# Tuning a Helical Minibinder One Trial at a Time

The target is a resolvase/invertase-type recombinase catalytic domain-containing protein from Clostridium.

Target sequence: MKILKSLKDKKLGVYLRKESPAENIITGYGRLQWLKYELEEYKGDKKFFIDRSNEDTNLNFLIKAIKSKEIEAVLIWTLDDIDLNLINSLWVTCFMNEIQLISFYEGVIETKDIINTYTGQFSITR

Starting binder sequence: NPKSEIIKKIIEDLIEKAQDLGEAIKKKAKKLDSKKDVIEILELGGKFLEAIKLIRKLIEILKSQ

A model of the two together, with the target as the first chain:
């Protein structure tokens, strides 16, 4: 991802939810493996925050780490992994700390990406 | 169905409002000069979340018709 070069050597927090067995079979790769490959040439420290289905423990740790300046840049796998109540907290926390929220799947997250994700693509069918 | 068309227009207006709120959060975050600015961003974030929740509820109402 080209945007990762703009992060230089910032302390990177990486968030993902572990993939389903079906997704693993279809792609032949796990999400963590893909992100490690994308980050192979990244110069800064990396910390991975990984949640299983139906838990948000490590997402909350990431948010806390951003607030404490332990994390200076953020990469997620996809917005679809993040509950609506927590995406607002993550997104606002990123802005308050001058961090772009970047997704492997969606790219640099803009306001419309959040709206479209959490309203079921209503704006796309117009 | 005239009721459905009214709901659709409200959704459209709320989407536009949500977009404006998201952009306002981004702009305010670039110039955090005081504690008042931080409080304002948190209030804008709350309004952004509420707008999205209302859009979701209205979409469910529309689908039930």
């Amino acid at each position: 991802m080209k945007i990762l070069k703009s992060l230089k050597d910032k302390k990177l927090g990486v968030y993902l939810r572990k993939e389903s067995p079906a997704e693993n079979i279809i792609t032949g790769y796990g999400r963590l493996q893909w992100l490690k490959y994308e980050l192979e040439e990244y110069k800064g420290d990396k910390k991975f925050f990984i949640d299983r289905s139906n838990e948000d423990t490590n997402l909350n740790f990431l948010i806390k780490a951003i607030k404490s300046k332990e994390i200076e840049a953020v990469l997620i796998w996809t917005l679809d992994d993040i509950d609506l109540n927590l995406i607002n907290s993550l997104w606002v926390t990123c802005f308050m700390n001058e961090i772009q929220l970047i997704s492997f799947y969606e790219g640099v997250i803009e306001t419309k990406d959040i709206i479209n994700t959490y309203t079921g693509q209503f704006s796309i069918t117009r | 169905n005239p009721k459905s068309e009214i709901i659709k227009k409200i959704i459209e207006d709320l989407i536009e409002k949500a977009q404006d709120l998201g952009e306002a959060i981004k702009k305010k975050a670039k110039k955090l000069d005081s504690k008042k600015d931080v409080i304002e961003i948190l209030e804008l974030g709350g309004k952004f979340l509420e707008a999205i929740k209302l859009i979701r509820k209205l979409i469910e109402i529309l689908k039930s018709q």

All structures and binding outcomes here are computed predictions, and none has been tested by experiment.

## Trial 1: Ala18 to Lys and Leu42 to Glu

Each trial mutates the incumbent, the best binder so far, which at first is the starting design. Ala18, in the binder's first helix, rests against target Ile115. Leu42, in its second helix, grazes target Val92 and Met96. This trial changes Ala18 to Lys and Leu42 to Glu.

The predicted effect on binding, relative to the incumbent, is to reduce it, and the pair is dropped. The variant cannot be placed on the target with confidence. Both mutations bring a charge to a nonpolar surface, where shedding water is costly, but either or both could be responsible.

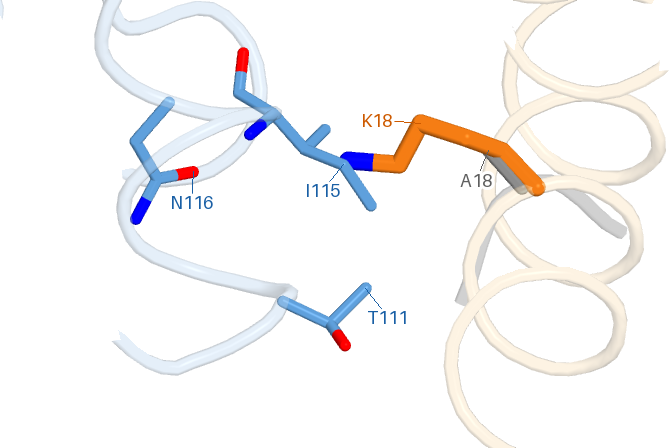
Ala18 to Lys, laid onto the incumbent's pose near target Thr111, Ile115 and Asn116, with the old side chain in gray, the new one in orange and target residues in blue. The close-ups each come from a single predicted structure, whose polar contacts are dashed; only those that persist from model to model count as bonds in the text.

## Trial 2: Ile41 to Phe

Ile41, in the second helix, lies against target Met96. Mutating it to Phe keeps the position hydrophobic while exchanging a branched chain for an aromatic ring.

The binder bearing Phe41 is predicted to underperform the incumbent by a wide margin, and Ile41 stays. No reliable binding arrangement emerges. The larger, rigid ring may not fit the space beside target Met96, which suggests that shape matters here as well as hydrophobicity.

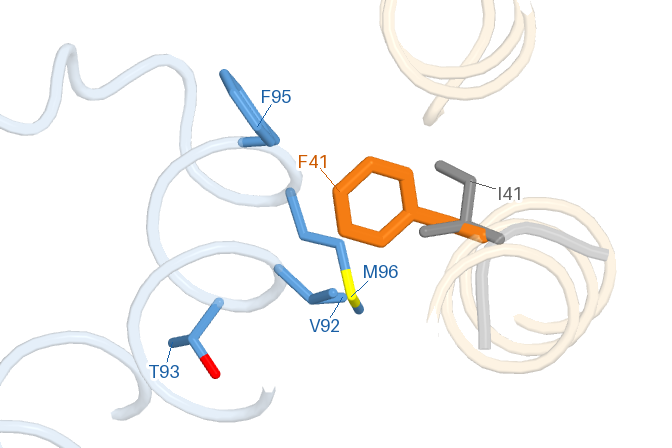
Ile41 to Phe, laid onto the incumbent's pose near target Val92, Thr93, Phe95 and Met96.

## Trial 3: Leu42 to Ile

Leu42 makes only glancing contact with target Val92 and Met96. Changing it to Ile preserves its size and moves the branch closer to the backbone.

The variant's predicted affinity for the target is roughly maintained, so the incumbent stands. Ile42 has no persistent contact with the target, and binder Leu49 loses its contact with target Asn88. Position 42 seems peripheral enough to tolerate a similar nonpolar residue.

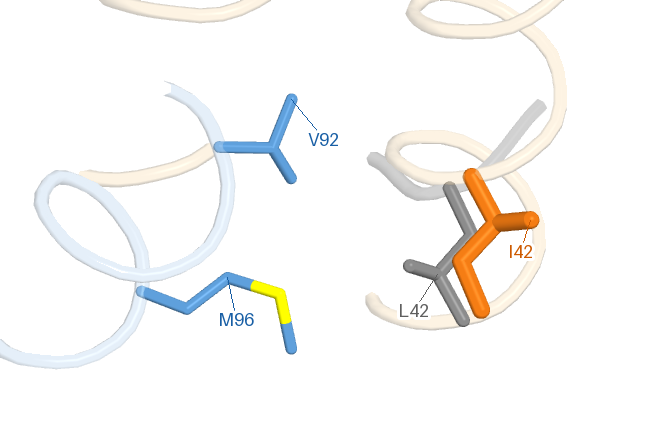
Leu42 to Ile, with target Val92 and Met96.

## Trial 4: Ile55 to Lys

Ile55, toward the end of the second helix, sits against target Thr119. The mutation to Lys substitutes a flexible chain with a positive tip.

The predictions flag this variant as probably far looser than the incumbent, and it is discarded. Its position on the target becomes uncertain. A likely reason is that Ile offers a compact nonpolar surface to the threonine's methyl group, whereas Lys brings a charge with no evident partner.

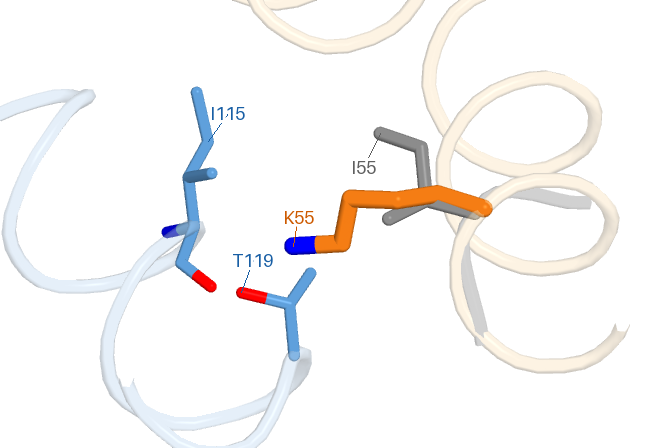
Ile55 to Lys, laid onto the incumbent's pose near target Ile115 and Thr119.

## Trial 5: Ala51 to Thr

Ala51, in the second helix, has no lasting contact with the target. Changing it to Thr adds a methyl group and a hydroxyl.

Applied to this binder, the mutation yields a tighter predicted binder, which becomes the incumbent. Thr51 also stays clear of the target, but binder Leu49 gains a contact with target Asn85. The extra bulk may adjust how the helix sits, although the contacts do not establish a mechanism.

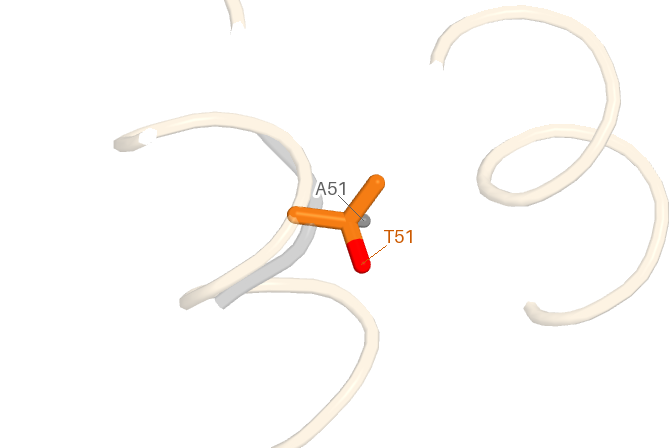
Ala51 to Thr, with no target residue close enough to be drawn.

## Trial 6: Ala18 to Pro

Ala18 presents its methyl group to target Ile115 from within the first helix. This trial changes it to Pro.

The variant is expected to be far less able to bind the target, and Ala18 is retained. The prediction finds no convincing way to seat the binder. Proline lacks the amide hydrogen needed for helical hydrogen bonding, so it probably distorts the helix just where it meets the target.

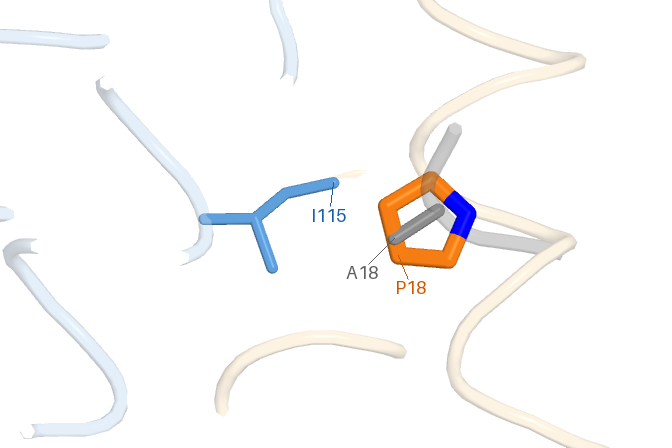
Ala18 to Pro, laid onto the incumbent's pose near target Ile115.

## Trial 7: Gln19 to Thr

Gln19, in the first helix, leans on target Thr111. Mutating it to Thr keeps it polar but makes it shorter and branched.

What this does to predicted binding is weaken it, so the incumbent is unchanged. Thr19 only brushes target Thr111 and Ile115. The position appears to need a side chain long enough to reach the target's helix, and threonine's lower helix propensity may add to the cost.

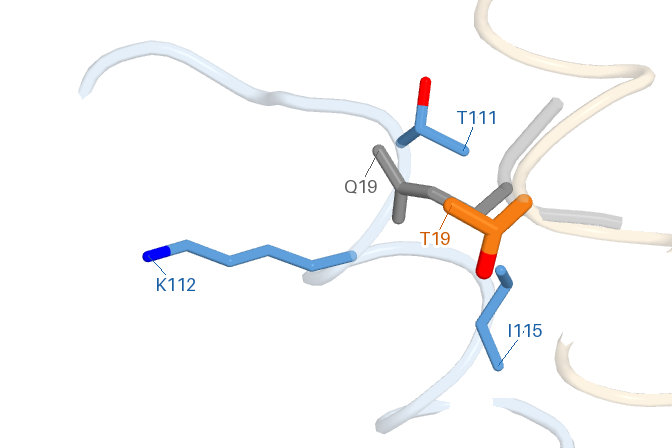
Gln19 to Thr, with target Thr111, Lys112 and Ile115.

## Trial 8: Glu23 to Tyr and Leu49 to Phe

Glu23, in the first helix, hydrogen bonds to target Thr111. Leu49, in the second, nestles against target Leu84, Asn85 and Asn88. This trial changes Glu23 to Tyr and Leu49 to Phe.

In the predictions, the binder bearing both rings falls far behind the incumbent, and neither is kept. No dependable complex is obtained. Phe49 may crowd a site that suits leucine, and Tyr23 may disturb a polar contact, but the paired result cannot separate these explanations.

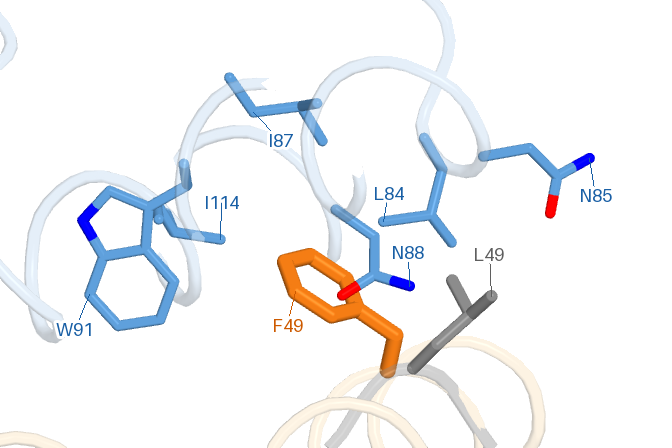
Leu49 to Phe, with target Leu84, Asn85, Ile87, Asn88, Trp91 and Ile114.

## Trial 9: Phe48 to Leu

Phe48, in the second helix, fits among target Trp91, Thr111, Ile114 and Ile115. Changing it to Leu leaves a smaller, nonaromatic hydrophobic group.

The variant's computed affinity decreases sharply, and Phe48 stays. The binder no longer has a well-defined place on the target. Leucine probably underfills this largely nonpolar pocket and gives up the aromatic contact with target Trp91.

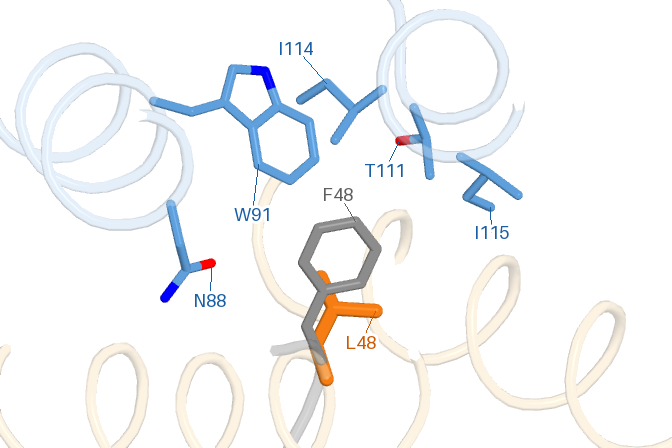
Phe48 to Leu, laid onto the incumbent's pose near target Asn88, Trp91, Thr111, Ile114 and Ile115.

## Trial 10: Lys53 to Ala

Lys53, in the second helix, forms a hydrogen bond with target Asn85. The mutation to Ala trims it to a methyl group.

This variant is flagged as probably much looser than the incumbent and is set aside. Its modelled placement is unreliable. Alanine suits a helix, so the loss of the hydrogen bond or of the positive charge is a more plausible cause than damage to the fold.

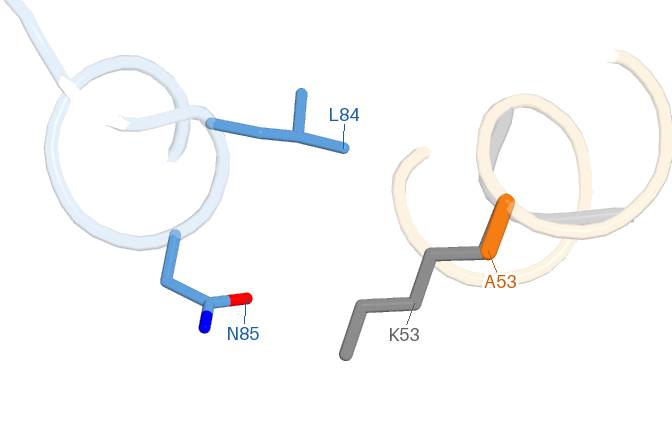
Lys53 to Ala, with target Leu84 and Asn85.

## Trial 11: Gln19 to Leu and Leu32 to Ile

Gln19 contacts target Thr111, while Leu32, in the loop between the binder's helices, contacts target Met96. This trial changes Gln19 to Leu and Leu32 to Ile.

Together the mutations yield a binder predicted to be tighter, and both pass into the new incumbent. Leu19 lies against target Lys112 and Ile115, and Ile32 keeps the contact with target Met96. Elsewhere, binder Ile25 picks up contact with target Phe95, while binder Glu23 loses its hydrogen bond to target Thr111. Leucine plausibly suits both the isoleucine and the hydrocarbon stem of the lysine, but the gain belongs to the pair.

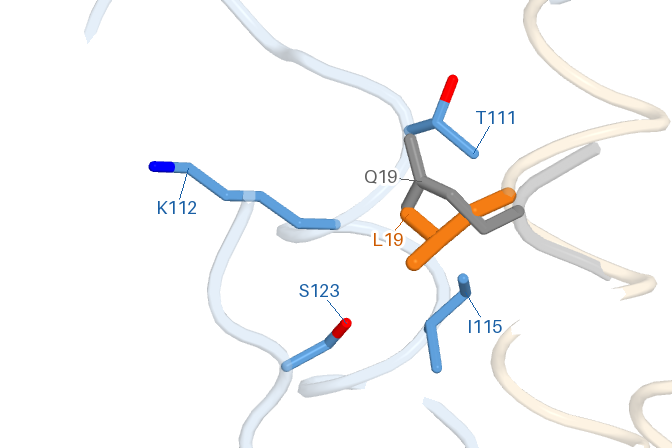
Gln19 to Leu, with target Thr111, Lys112, Ile115 and Ser123.

## Trial 12: Phe48 to Tyr

Phe48 occupies the pocket formed by target Trp91, Thr111, Ile114 and Ile115. Changing it to Tyr preserves the ring and adds a hydroxyl at its tip.

The mutation is predicted to leave the binder much less able to bind, and it is rejected. No trustworthy bound structure results. The hydroxyl may lack room or a hydrogen-bonding partner. Together with the Leu variant, this suggests a pocket closely matched to phenylalanine in size and polarity.

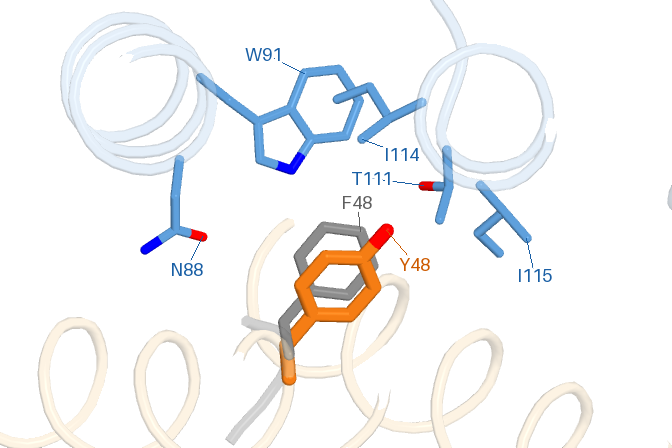
Phe48 to Tyr, laid onto the incumbent's pose near target Asn88, Trp91, Thr111, Ile114 and Ile115.

## Trial 13: Leu19 to Ala

Leu19 rests on target Lys112 and Ile115. Mutating it to Ala shortens it while keeping it nonpolar and helix-friendly.

The modelled effect is to reduce binding, so Leu19 remains. Ala19 touches target Arg126 in place of its former partners, and binder Ile25 loses contact with target Phe95. Since Ala trails Leu and Thr trails Gln, reach is probably what this position requires. The result supports a contribution from Leu19 without settling the role of Ile32.

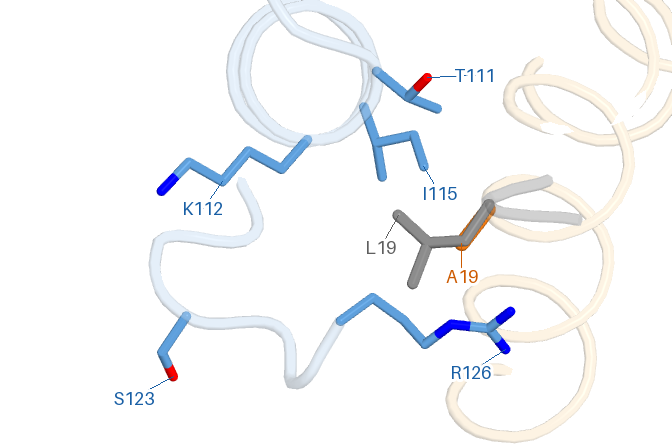
Leu19 to Ala, with target Thr111, Lys112, Ile115, Ser123 and Arg126.

## Trial 14: Glu23 to Asp

In the incumbent, Glu23 no longer holds a consistent contact with the target. Changing it to Asp keeps the negative charge on a shorter side chain.

The binder bearing Asp23 outperforms the incumbent in the predictions and replaces it. Asp23 likewise has no regular partner on the target, so the contacts do not explain the gain. In the starting design Glu23 lies near the like-charged target Glu110, and a shorter chain might ease such repulsion, but this is conjecture.

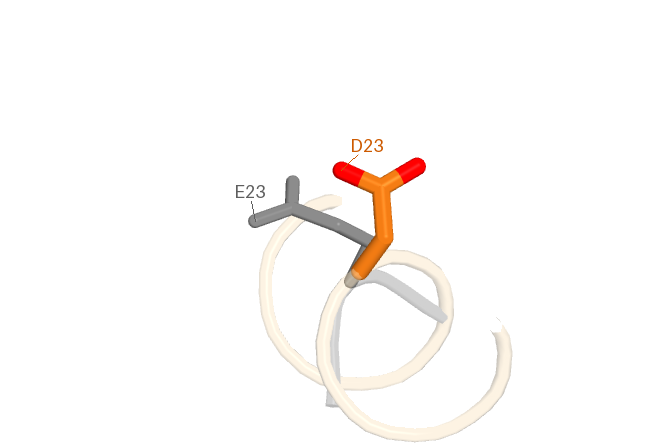
Glu23 to Asp, with no target residue close enough to be drawn.

## Trial 15: Lys3 to Ile

Lys3, at the beginning of the first helix, does not engage the target. The mutation to Ile exchanges a positive charge for a branched nonpolar group.

The variant's predicted affinity increases, and it becomes the incumbent. Ile3 makes no lasting target contact either, yet the interface shifts. Binder Ile15 trades target Phe122 for Gln121, binder Ile59 also meets target Gln121, and binder Leu19 gains target Ile124. The effect appears indirect, and how it spreads from position 3 is unclear.

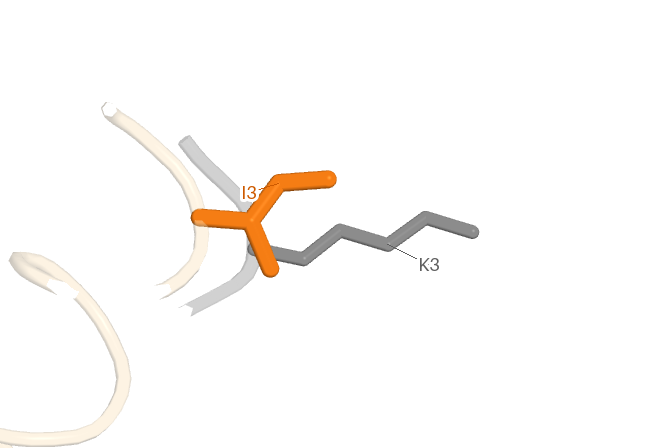
Lys3 to Ile, with no target residue close enough to be drawn.

## Trial 16: Asp23 to Gln and Val38 to Tyr

Asp23 now forms a salt bridge with target Arg126, and Val38, in the second helix, skims target Met96. This trial changes Asp23 to Gln and Val38 to Tyr.

The predictions mark the pair as probably far looser than the incumbent, and it is not carried forward. Gln23 loses the salt bridge and only grazes target Thr111. Tyr38 and binder Leu42 settle against target Met96, while binder Ile32 loses that contact. Binder Ile15 returns from target Gln121 to Phe122, binder Arg56 gains target Leu84, and binder Leu49 loses target Asn85. The missing charge and the added bulk are both plausible causes, and the new contacts evidently do not compensate.

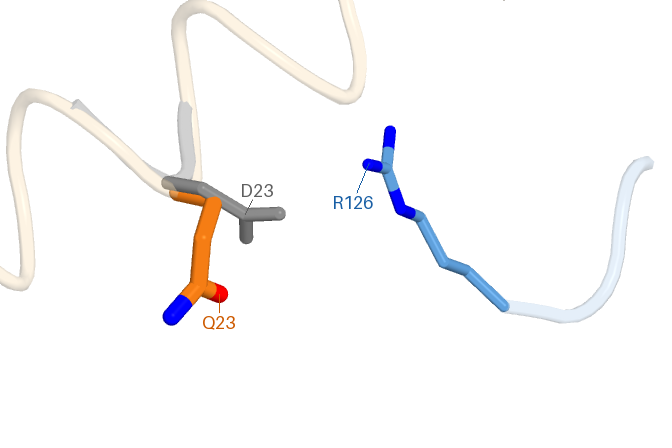
Asp23 to Gln, with target Arg126.

## Trial 17: Ala29 to Ser

Ala29, late in the first helix, sits against target Phe95. Changing it to Ser adds a hydroxyl with little extra volume.

The mutation yields a binder predicted to be about equivalent to the incumbent, so Ala29 is kept. Ser29 preserves the contact with target Phe95, and binder Arg56 gains one with target Leu84. A small side chain seems sufficient here, even a mildly polar one.

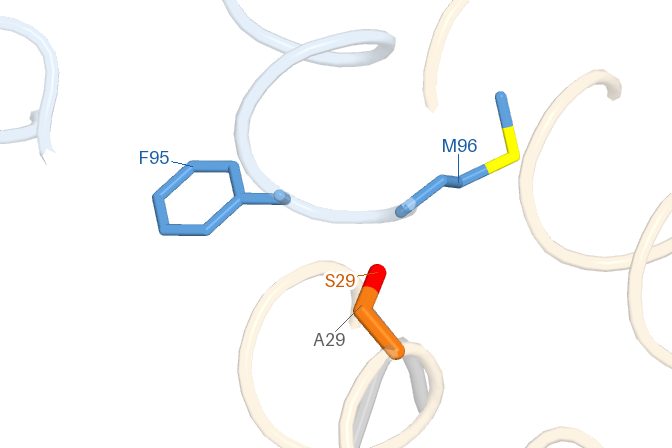
Ala29 to Ser, with target Phe95 and Met96.

## Trial 18: Asp33 to Lys

Asp33, in the binder's loop, has no stable contact with the target. Mutating it to Lys reverses its charge.

The variant is expected to be about as able to bind as the incumbent, which stays in place. Lys33 also finds no partner on the target. The side chain probably faces solvent, where either charge is acceptable.

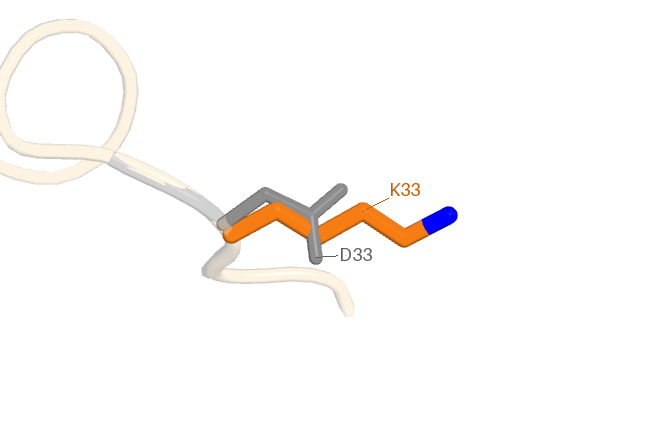
Asp33 to Lys, with no target residue close enough to be drawn.

## The final design

The best design overall is the incumbent from trial 15. It carries Lys3 to Ile, Gln19 to Leu, Glu23 to Asp, Leu32 to Ile and Ala51 to Thr. It is predicted to bind far better than the starting design, and its interface is modelled with confidence.

Final binder sequence: NPISEIIKKIIEDLIEKALDLGDAIKKKAKKIDSKKDVIEILELGGKFLETIKLIRKLIEILKSQ

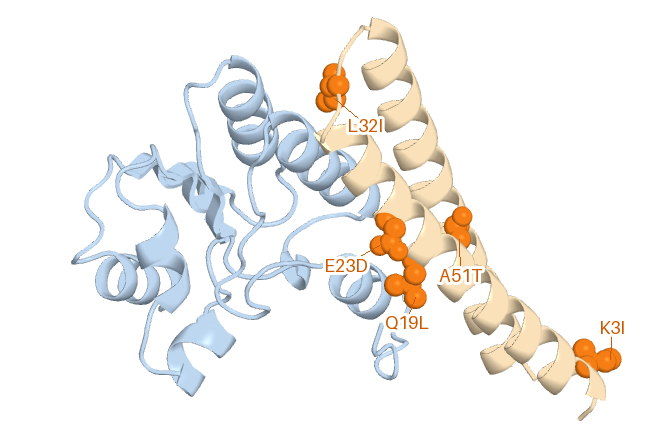
The final complex, with the target in pale blue, the binder in pale orange and the side chains that differ from the start as orange spheres.

## What this target wants from a binder

The predictions favor closely fitted nonpolar side chains along both binder helices. Phe48 fills the pocket of target Trp91, Thr111, Ile114 and Ile115, where neither Leu nor Tyr substitutes. Position 19 favors the reach of Leu, which finally touches target Lys112, Ile115, Ile124 and Arg126, and Ala18 sits beside it on target Ile115. Binder Ile25, Ala29, Ile32 and Ile41 cover target Phe95 and Met96. Binder Leu49 and Ile52 meet target Leu84, while Ile55 and Ile59 meet target Thr119.

Polar contacts complete the modelled interface. Binder Lys53 hydrogen bonds to target Asn85, the backbone of binder Gly45 to target Asn88, and binder Lys26 pairs with target Glu110. Binder Glu16, Asp20 and Asp23 form salt bridges with target Arg126. Of these positions, only 23 and 53 are probed by mutation, and they favor Asp and Lys respectively.

The predictions disfavor proline at binder position 18, short side chains at 19, an aromatic ring at 41, truncation at 53 and lysine at 55. Charges at 18 and 42 and rings at 23, 38 and 49 are suspect, though tested only in pairs. Ser29, Lys33 and Ile42 are tolerated without benefit. Away from the interface, the predictions favor Ile3 and Thr51, apparently through indirect effects on how the binder meets the target.